# Mutating a nanobody against a MarR-type helix-turn-helix protein

The target is an HTH marR-type domain-containing protein from Acidihalobacter aeolianus.

Target sequence: MRLTPRQIRALSMLGKNPVSRATLDEHAGCSNSPALIAGLRRMGLALPCTMVPCRDRDGRKTHYGLYRATGDDRRKIAELLGDSE

Starting nanobody, numbered sequentially rather than by an antibody scheme: QVQLQESGGGLVQAGGSLRLSCAVSGITVSRAVMYWYRQAPGKQRELVAIIWRDGSIKYADSAKGRFTISRDNTKNTVYLQMDNLKPEDTAVYYCNAIRRVTRYWGQGTQVTVSS

Predicted starting complex, target first:
Amino acid sequence: MRLTPRQIRALSMLGKNPVSRATLDEHAGCSNSPALIAGLRRMGLALPCTMVPCRDRDGRKTHYGLYRATGDDRRKIAELLGDSE
Amino acid sequence: QVQLQESGGGLVQAGGSLRLSCAVSGITVSRAVMYWYRQAPGKQRELVAIIWRDGSIKYADSAKGRFTISRDNTKNTVYLQMDNLKPEDTAVYYCNAIRRVTRYWGQGTQVTVSS
């Protein structure tokens, strides 16, 4: 059975660039990105999350999560996707 | 057709050892990411160990220092050596492979550790 389309899209995005929670929800087709990321971490990826300060539409200070693949994560993503066959 | 077949489970007393084997056909173990997972009754399946294509290894915290994953590419087989077994290690152990975005599961082998 293949990895889910959401997992494949998330791996492809993370292999290229840091990805915000909002971007994962929108492009990976997942309404619960923390569960998606938890599943990817259970496959052995680290995927550290950085809280980025920002302001909401009311000007109040807040944060959003930004997931970033480490160099080791990128090598592991390539193994999972089969890019280095 | 890909098949993963686990063996080596059984009943063992606490402090004992078992070696699980996963015989693989249809794919080459050195070209897949190979995993051991386990699932205890009433609990979610959890990661135990990984061996990546490049040979790097990761263990779950519960397995570090007691379990050893290895592979034998000539036999196309992956092993999990389990030492100093504890009752909380009681579970069905599953071999799993990911190759080219495809995940393959074995049927599982029961490990029961008595006090």

All structures and binding outcomes described here are computed predictions, not measurements.

## Variant 1: D54->L and V101->F

Binder D54, in CDR2, makes a backbone hydrogen bond to target E79, despite their like charges. V101, in CDR3, pairs its backbone with target L3 and L80 and rests against L3, I8 and L81.

The predicted effect is strongly negative, and the starting sequence remains the working design. No reliable binding pose emerges. Phenylalanine may be too bulky for the valine's site, but the two mutations cannot be separated.

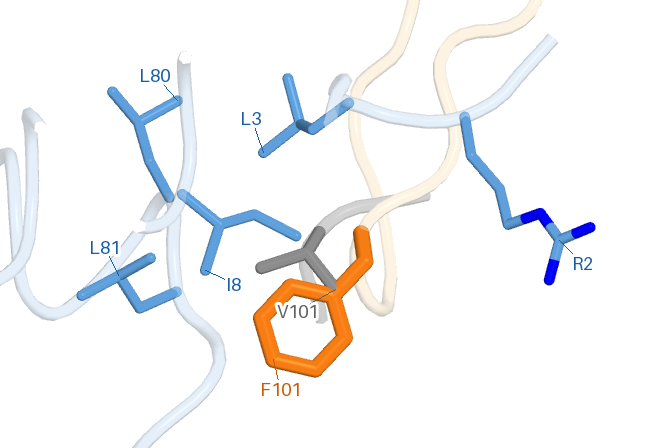
V101->F near target R2, L3, I8, L80 and L81, with the old side chain gray, the new one orange and target residues blue. Only one of the repeated predictions is pictured each time, with dashes for its possible hydrogen bonds; only those that persist from model to model count as bonds in the text.

## Variant 2: Y35->D and V101->L

Binder Y35, in CDR1, lies against target M43 and hydrogen-bonds to its backbone. V101 sits among the target's L3, I8 and L81.

This pair is predicted to be deleterious. D35 makes no lasting contact, and L101 keeps target I8, L80 and L81 but loses L3. Binder L47, I50 and W52 now meet target M43, while V33 and Y37 lose their contacts. Even a modest enlargement at 101 may disturb the backbone pairing.

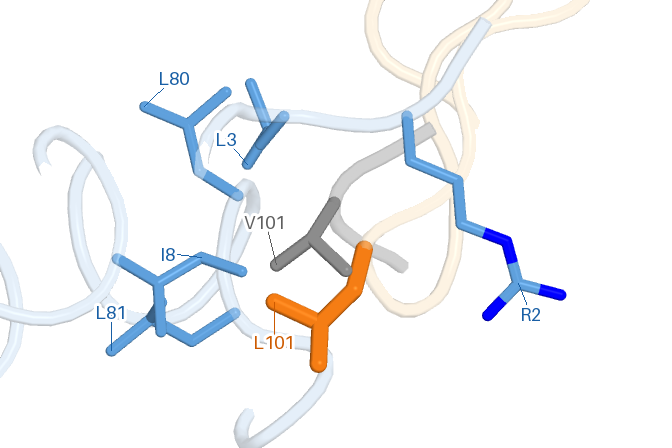
V101->L beside target R2, L3, I8, L80 and L81.

## Variant 3: R99->M and R103->E

In CDR3, R99 forms a salt bridge with target E85, and R103 makes a backbone-to-backbone hydrogen bond with target M1.

The predicted effect is negative. E103 preserves the backbone bond, but M99 finds no steady partner. Losing the salt bridge is a plausible cost, as is making the loop more negative near a target glutamate.

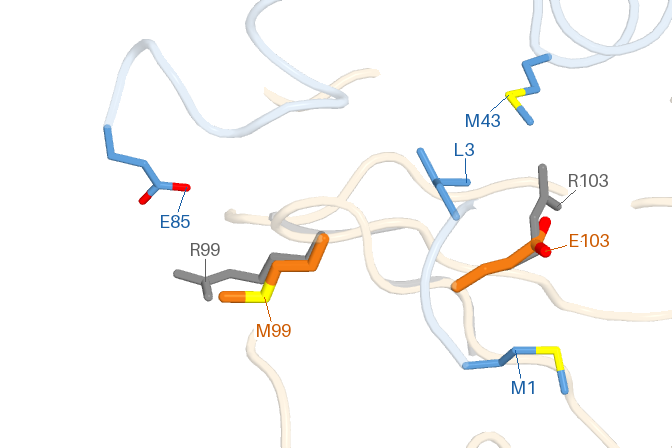
R103->E and R99->M with target M1, L3, M43 and E85.

## Variant 4: Y35->F and R53->K

Binder Y35 hydrogen-bonds to target M43. R53, in CDR2, touches target E79, bonds to it through the backbone and forms a salt bridge with E85.

Though conservative, these mutations are predicted to be deleterious. K53 retains the arginine's contacts and adds a hydrogen bond to target S84. F35 still touches M43 but lacks the hydrogen bond, and binder V33 loses target L80. A ring left without its hydroxyl may explain the decline.

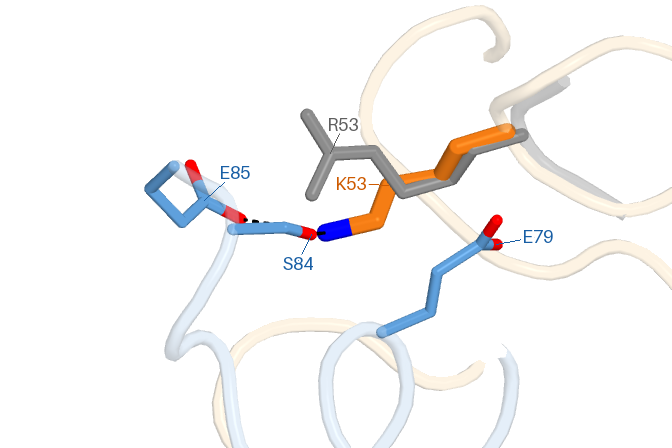
R53->K near target E79, S84 and E85.

## Variant 5: R53->V and R103->V

Binder R53 contacts target E79 and E85, whereas R103 contributes only its backbone bond to target M1.

The predicted effect is positive, and this variant becomes the working design. V53 gives up the salt bridge but keeps its contacts with E79. V103 retains the backbone bond and now lies against target M1, R2 and L3. Valine favors extended backbones and offers a compact nonpolar surface, so it probably suits this pairing with the target's N-terminus, though either mutation could contribute.

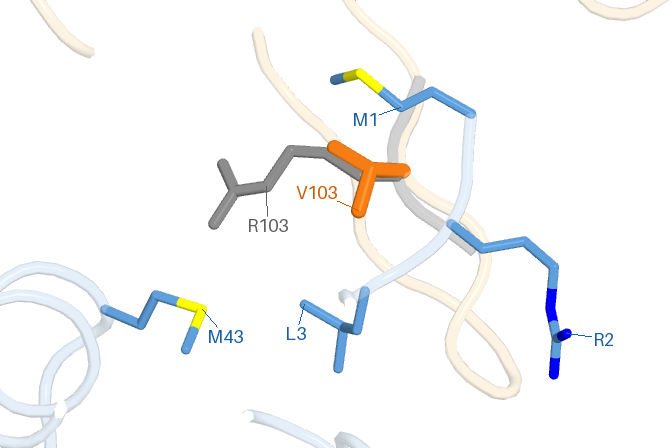
R103->V with target M1, R2, L3 and M43.

## Variant 6: R31->K, W52->F and K58->R

R31, in CDR1, only grazes target E85. In CDR2, W52 covers target G44, K76, E79 and L80, and K58 brushes G44 and L45.

The combination is predicted to be neutral and is not carried forward. K31 has no steady contact, and the smaller F52 loses L80. R58 gains a salt bridge with target D72 but approaches the like-charged K76. Binder I98 gains target M43 as V33 loses E79. These gains and losses may cancel.

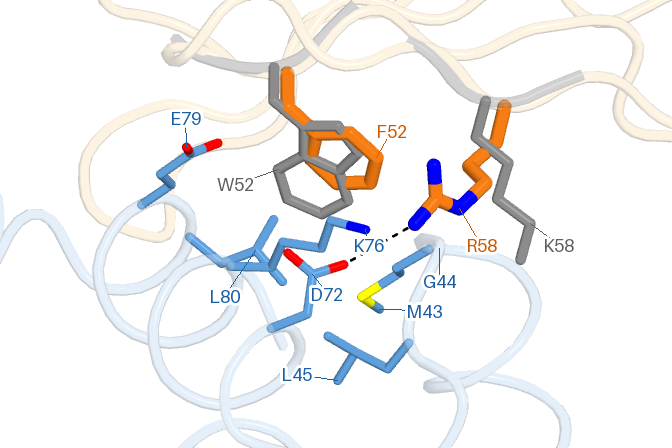
W52->F and K58->R among target M43, G44, L45, D72, K76, E79 and L80.

## Variant 7: I98->K and V101->R

Both CDR3 residues meet nonpolar target side chains: I98 touches L80, and V101 touches L3, I8 and L81.

Here the predicted effect is negative. K98 reaches target M43 and L80. R101 keeps the backbone pairing and hydrogen-bonds to the L81 backbone, but no longer packs against L3. Binder V33 loses its contacts, and V103 loses target R2. The new contacts probably do not repay the cost of placing charges on a hydrophobic surface.

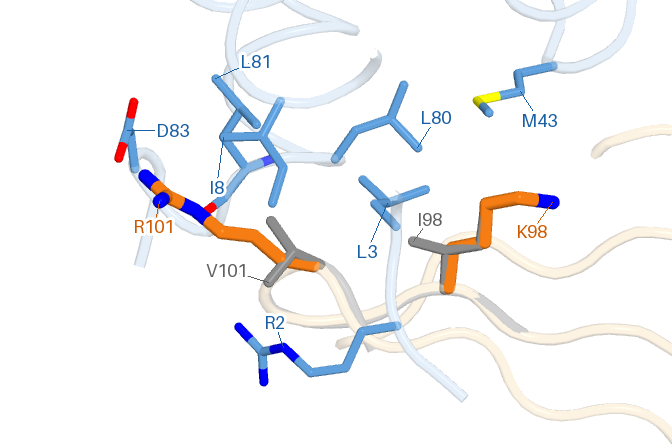
V101->R and I98->K with target R2, L3, I8, M43, L80, L81 and D83.

## Variant 8: V53->H and R99->Q

Binder V53 rests on target E79 and bonds to it through the backbone, while R99 pairs with target E85.

The variant is predicted to be deleterious. H53 reproduces the valine's contacts, but neighboring D54 loses its backbone bond to E79, and Q99 has no stable partner. As in variant 3, removing the charge at 99 may be costly.

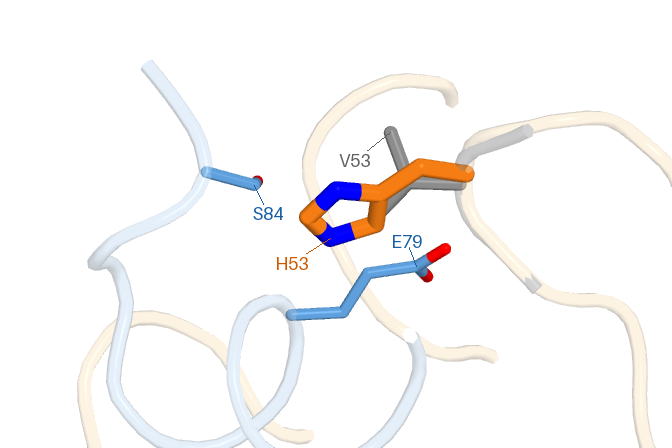
V53->H beside target E79 and S84.

## Variant 9: V33->I, Y35->F and R100->I

V33, in CDR1, touches target E79 and L80, and Y35 bonds to target M43. R100, in CDR3, lies against target E85 and forms a salt bridge with it.

The predicted effect is strongly negative, with no dependable pose to inspect. The mutations remove both a charge partner for E85 and the tyrosine hydroxyl, and these losses may add up.

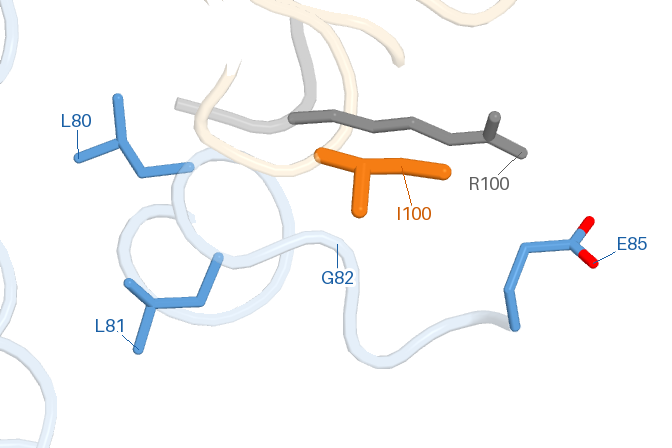
R100->I near target L80, L81, G82 and E85.

## Variant 10: D54->F, S56->Q and T102->V

In CDR2, D54 bonds through its backbone to the like-charged target E79, and S56 has no steady contact. T102, in CDR3, skims target M1 and R2.

These mutations are predicted to be beneficial, and all three enter the working design. F54 keeps the backbone bond and lies along target R75, K76 and E79, while Q56 hydrogen-bonds to D72 and K76. V102 remains peripheral, and binder Y37 loses its bond to target R42.

The likely gain is in CDR2, where a charge repulsion disappears and a ring covers the aliphatic stems of the target helix's charged side chains. No variant isolates these contributions.

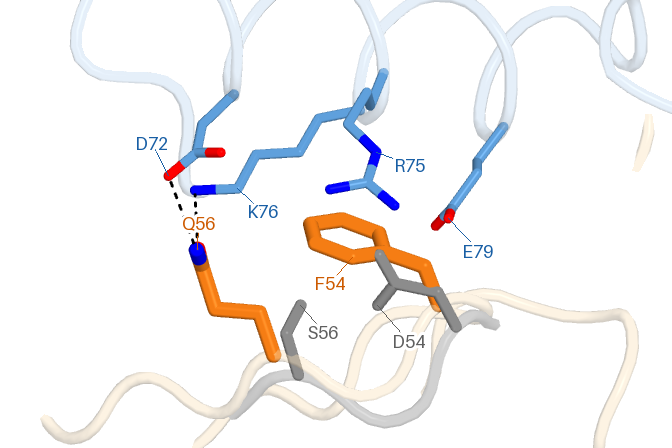
D54->F and S56->Q against target D72, R75, K76 and E79.

## Variant 11: Y35->I and V103->D

Binder Y35 touches and bonds to target M43. V103 pairs with the target M1 backbone and contacts M1, R2 and L3.

A strongly negative effect is predicted, and no convincing pose is found. Aspartate is charged and poorly suited to extended strands, so it may undo the packing at 103. I35 could also contribute.

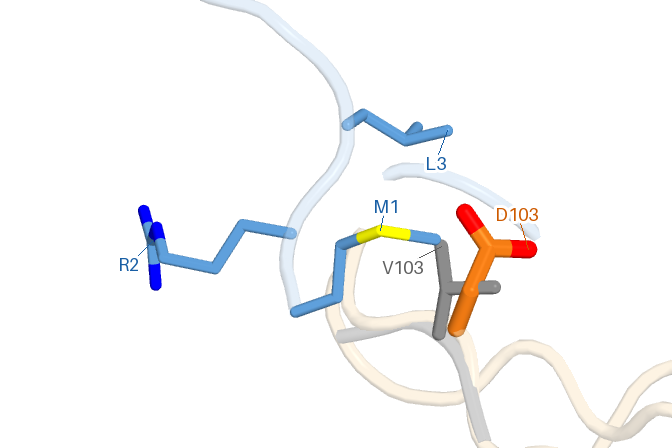
V103->D near target M1, R2 and L3, with the variant superimposed on the earlier design's pose.

## Variant 12: Y35->N and I98->T

Binder Y35 lies against target M43, and I98 against target L80.

The pair is predicted to be strongly deleterious, leaving the binding pose uncertain. Both replacements are smaller and polar, so they may cover these hydrophobic target residues poorly.

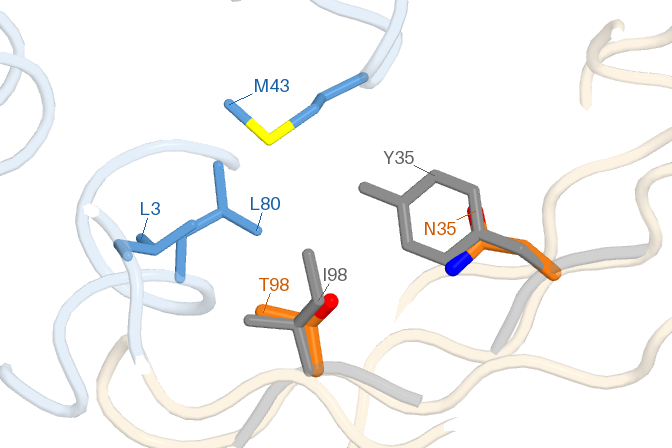
I98->T and Y35->N near target L3, M43 and L80, with the variant superimposed on the earlier design's pose.

## Variant 13: Y35->L, R99->Y and V101->P

Binder Y35 contacts target M43, R99 pairs with E85, and V101 bonds to the backbones of L3 and L80.

The predicted effect is negative. L35 hardly reaches M43, which binder L47, I50 and W52 now contact. Y99 and P101 make no steady contacts, and R100 loses its salt bridge. Binder V33 also loses target L80, and W52 loses G44. Proline has no backbone NH to donate, which probably helps detach CDR3.

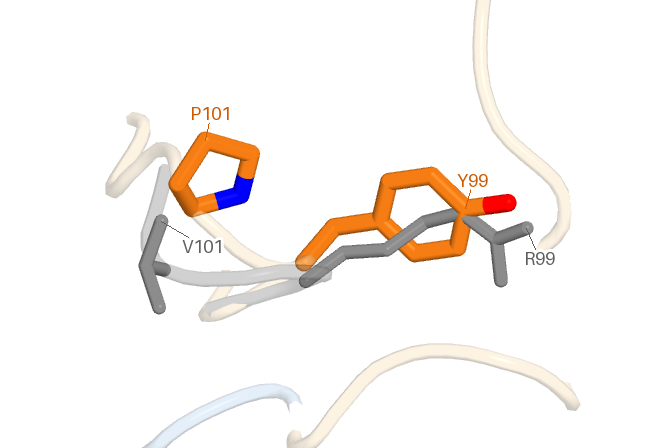
V101->P and R99->Y, with the old binder superimposed on the new pose and no target residue near enough to draw.

## Variant 14: I98->L and V103->G

Binder I98 touches target L80, while V103 runs alongside target M1, R2 and L3.

This variant is predicted to be strongly deleterious and yields no trustworthy pose. Glycine removes the side-chain packing at 103 and makes the backbone more flexible. Leucine's different branching at 98 may matter too.

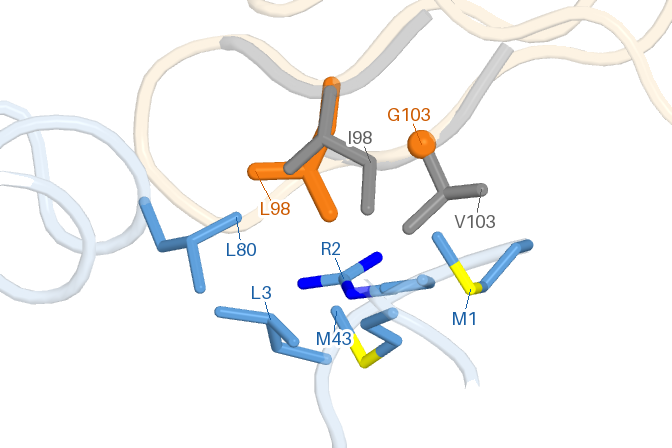
I98->L and V103->G with target M1, R2, L3, M43 and L80.

## Variant 15: Y35->V and V103->L

Binder Y35 packs against target M43 and bonds to its backbone. V103 contacts the target's M1, R2 and L3.

The predicted effect is positive, and both mutations join the working design. L103 keeps the M1 backbone bond and packs against R2 and L3. V35 has no steady contact, but binder L47 and I50 now touch M43, and W52 bonds to its backbone. Packing is lost between binder V33 and target L80, W52 and G44, and F54 and E79.

Removing the ring seems to let other residues gather around M43. However, variants 2 and 13 show the same rearrangement and fare worse, so it is not sufficient. Retaining V101 or adding L103 may make the difference.

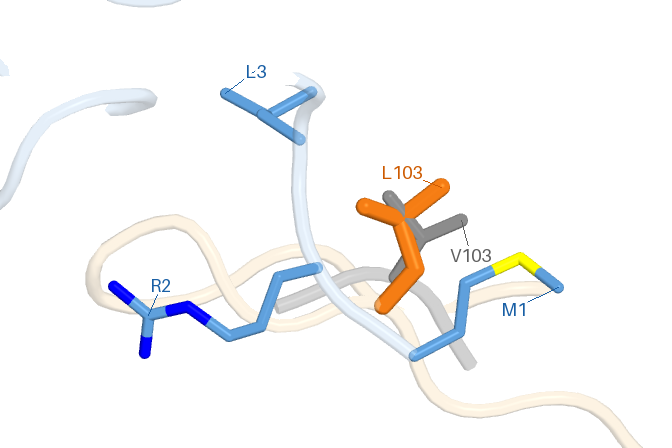
V103->L beside target M1, R2 and L3.

## Variant 16: I50->Q, V53->H and V102->K

In CDR2, I50 touches target M43, and V53 contacts E79. Binder V102 only brushes target M1 and R2.

The predicted effect is strongly negative, and no pose can be assigned with confidence. Glutamine may be too polar for M43, and lysine could repel target R2, but the individual effects are unresolved.

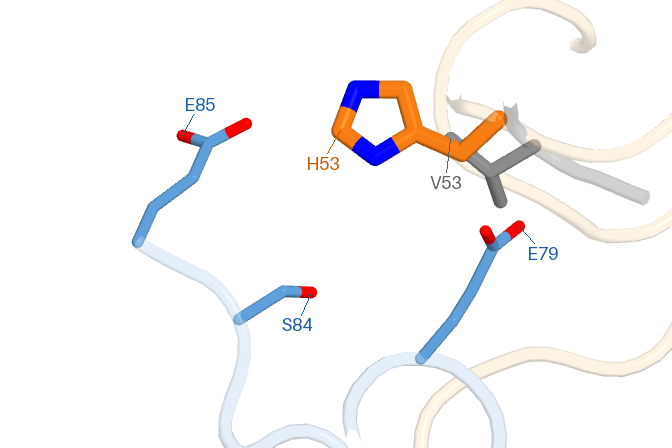
V53->H near target E79, S84 and E85.

## Variant 17: I50->K, K58->G and I98->V

Binder I50 touches target M43. K58 now lies against target M43 and G44 and hydrogen-bonds to the R41 backbone, while I98 touches target L80.

Together these mutations are predicted to be strongly deleterious, again without a reliable pose. They put a charge beside M43, delete the side chain at 58 and shorten the one facing L80, any of which could be responsible.

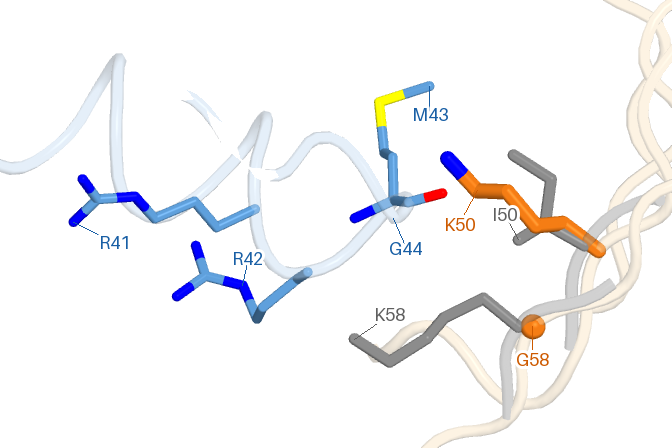
K58->G and I50->K near target R41, R42, M43 and G44, with the variant superimposed on the earlier design's pose.

## What this target favors

The best design is variant 15, which carries Y35->V, R53->V, D54->F, S56->Q, T102->V and R103->L. It is predicted to be far better than the start, with a confidently modelled interface.

Final sequence: QVQLQESGGGLVQAGGSLRLSCAVSGITVSRAVMVWYRQAPGKQRELVAIIWVFGQIKYADSAKGRFTISRDNTKNTVYLQMDNLKPEDTAVYYCNAIRRVVLYWGQGTQVTVSS

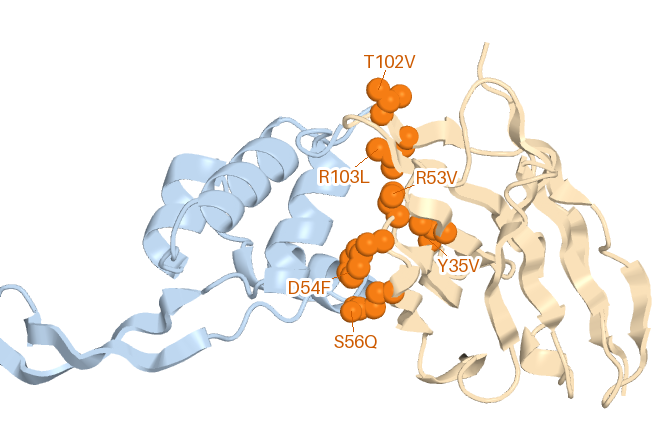
The final complex, with the target pale blue, the binder pale orange and side chains that differ from the start as orange spheres.

In CDR3, the predictions favor backbone pairing with target M1, L3 and L80, supported by nonpolar side chains. That means valine at binder 101 against target L3, I8 and L81, isoleucine at 98 against L80, and leucine or valine at 103. R100 supplies a salt bridge to target E85. Every variant replacing R99 also fares worse, although its own bridge is not among the final contacts.

Around target M43, the favored arrangement combines framework L47 with I50, W52 and K58 of CDR2, alongside a small valine at 35. Along the target helix from D72 to E79, the predictions favor backbone bonds from binder 53 and 54, an aromatic ring at 54 and a neutral hydrogen-bonding side chain at 56, with V33 and W52 adding packing.

They disfavor larger residues or proline at 101, acids or glycine at 103, polar or charged residues at 50 and 98, and removal of the arginines at 99 and 100. Because every variant combines mutations, these preferences are inferences from patterns rather than isolated effects.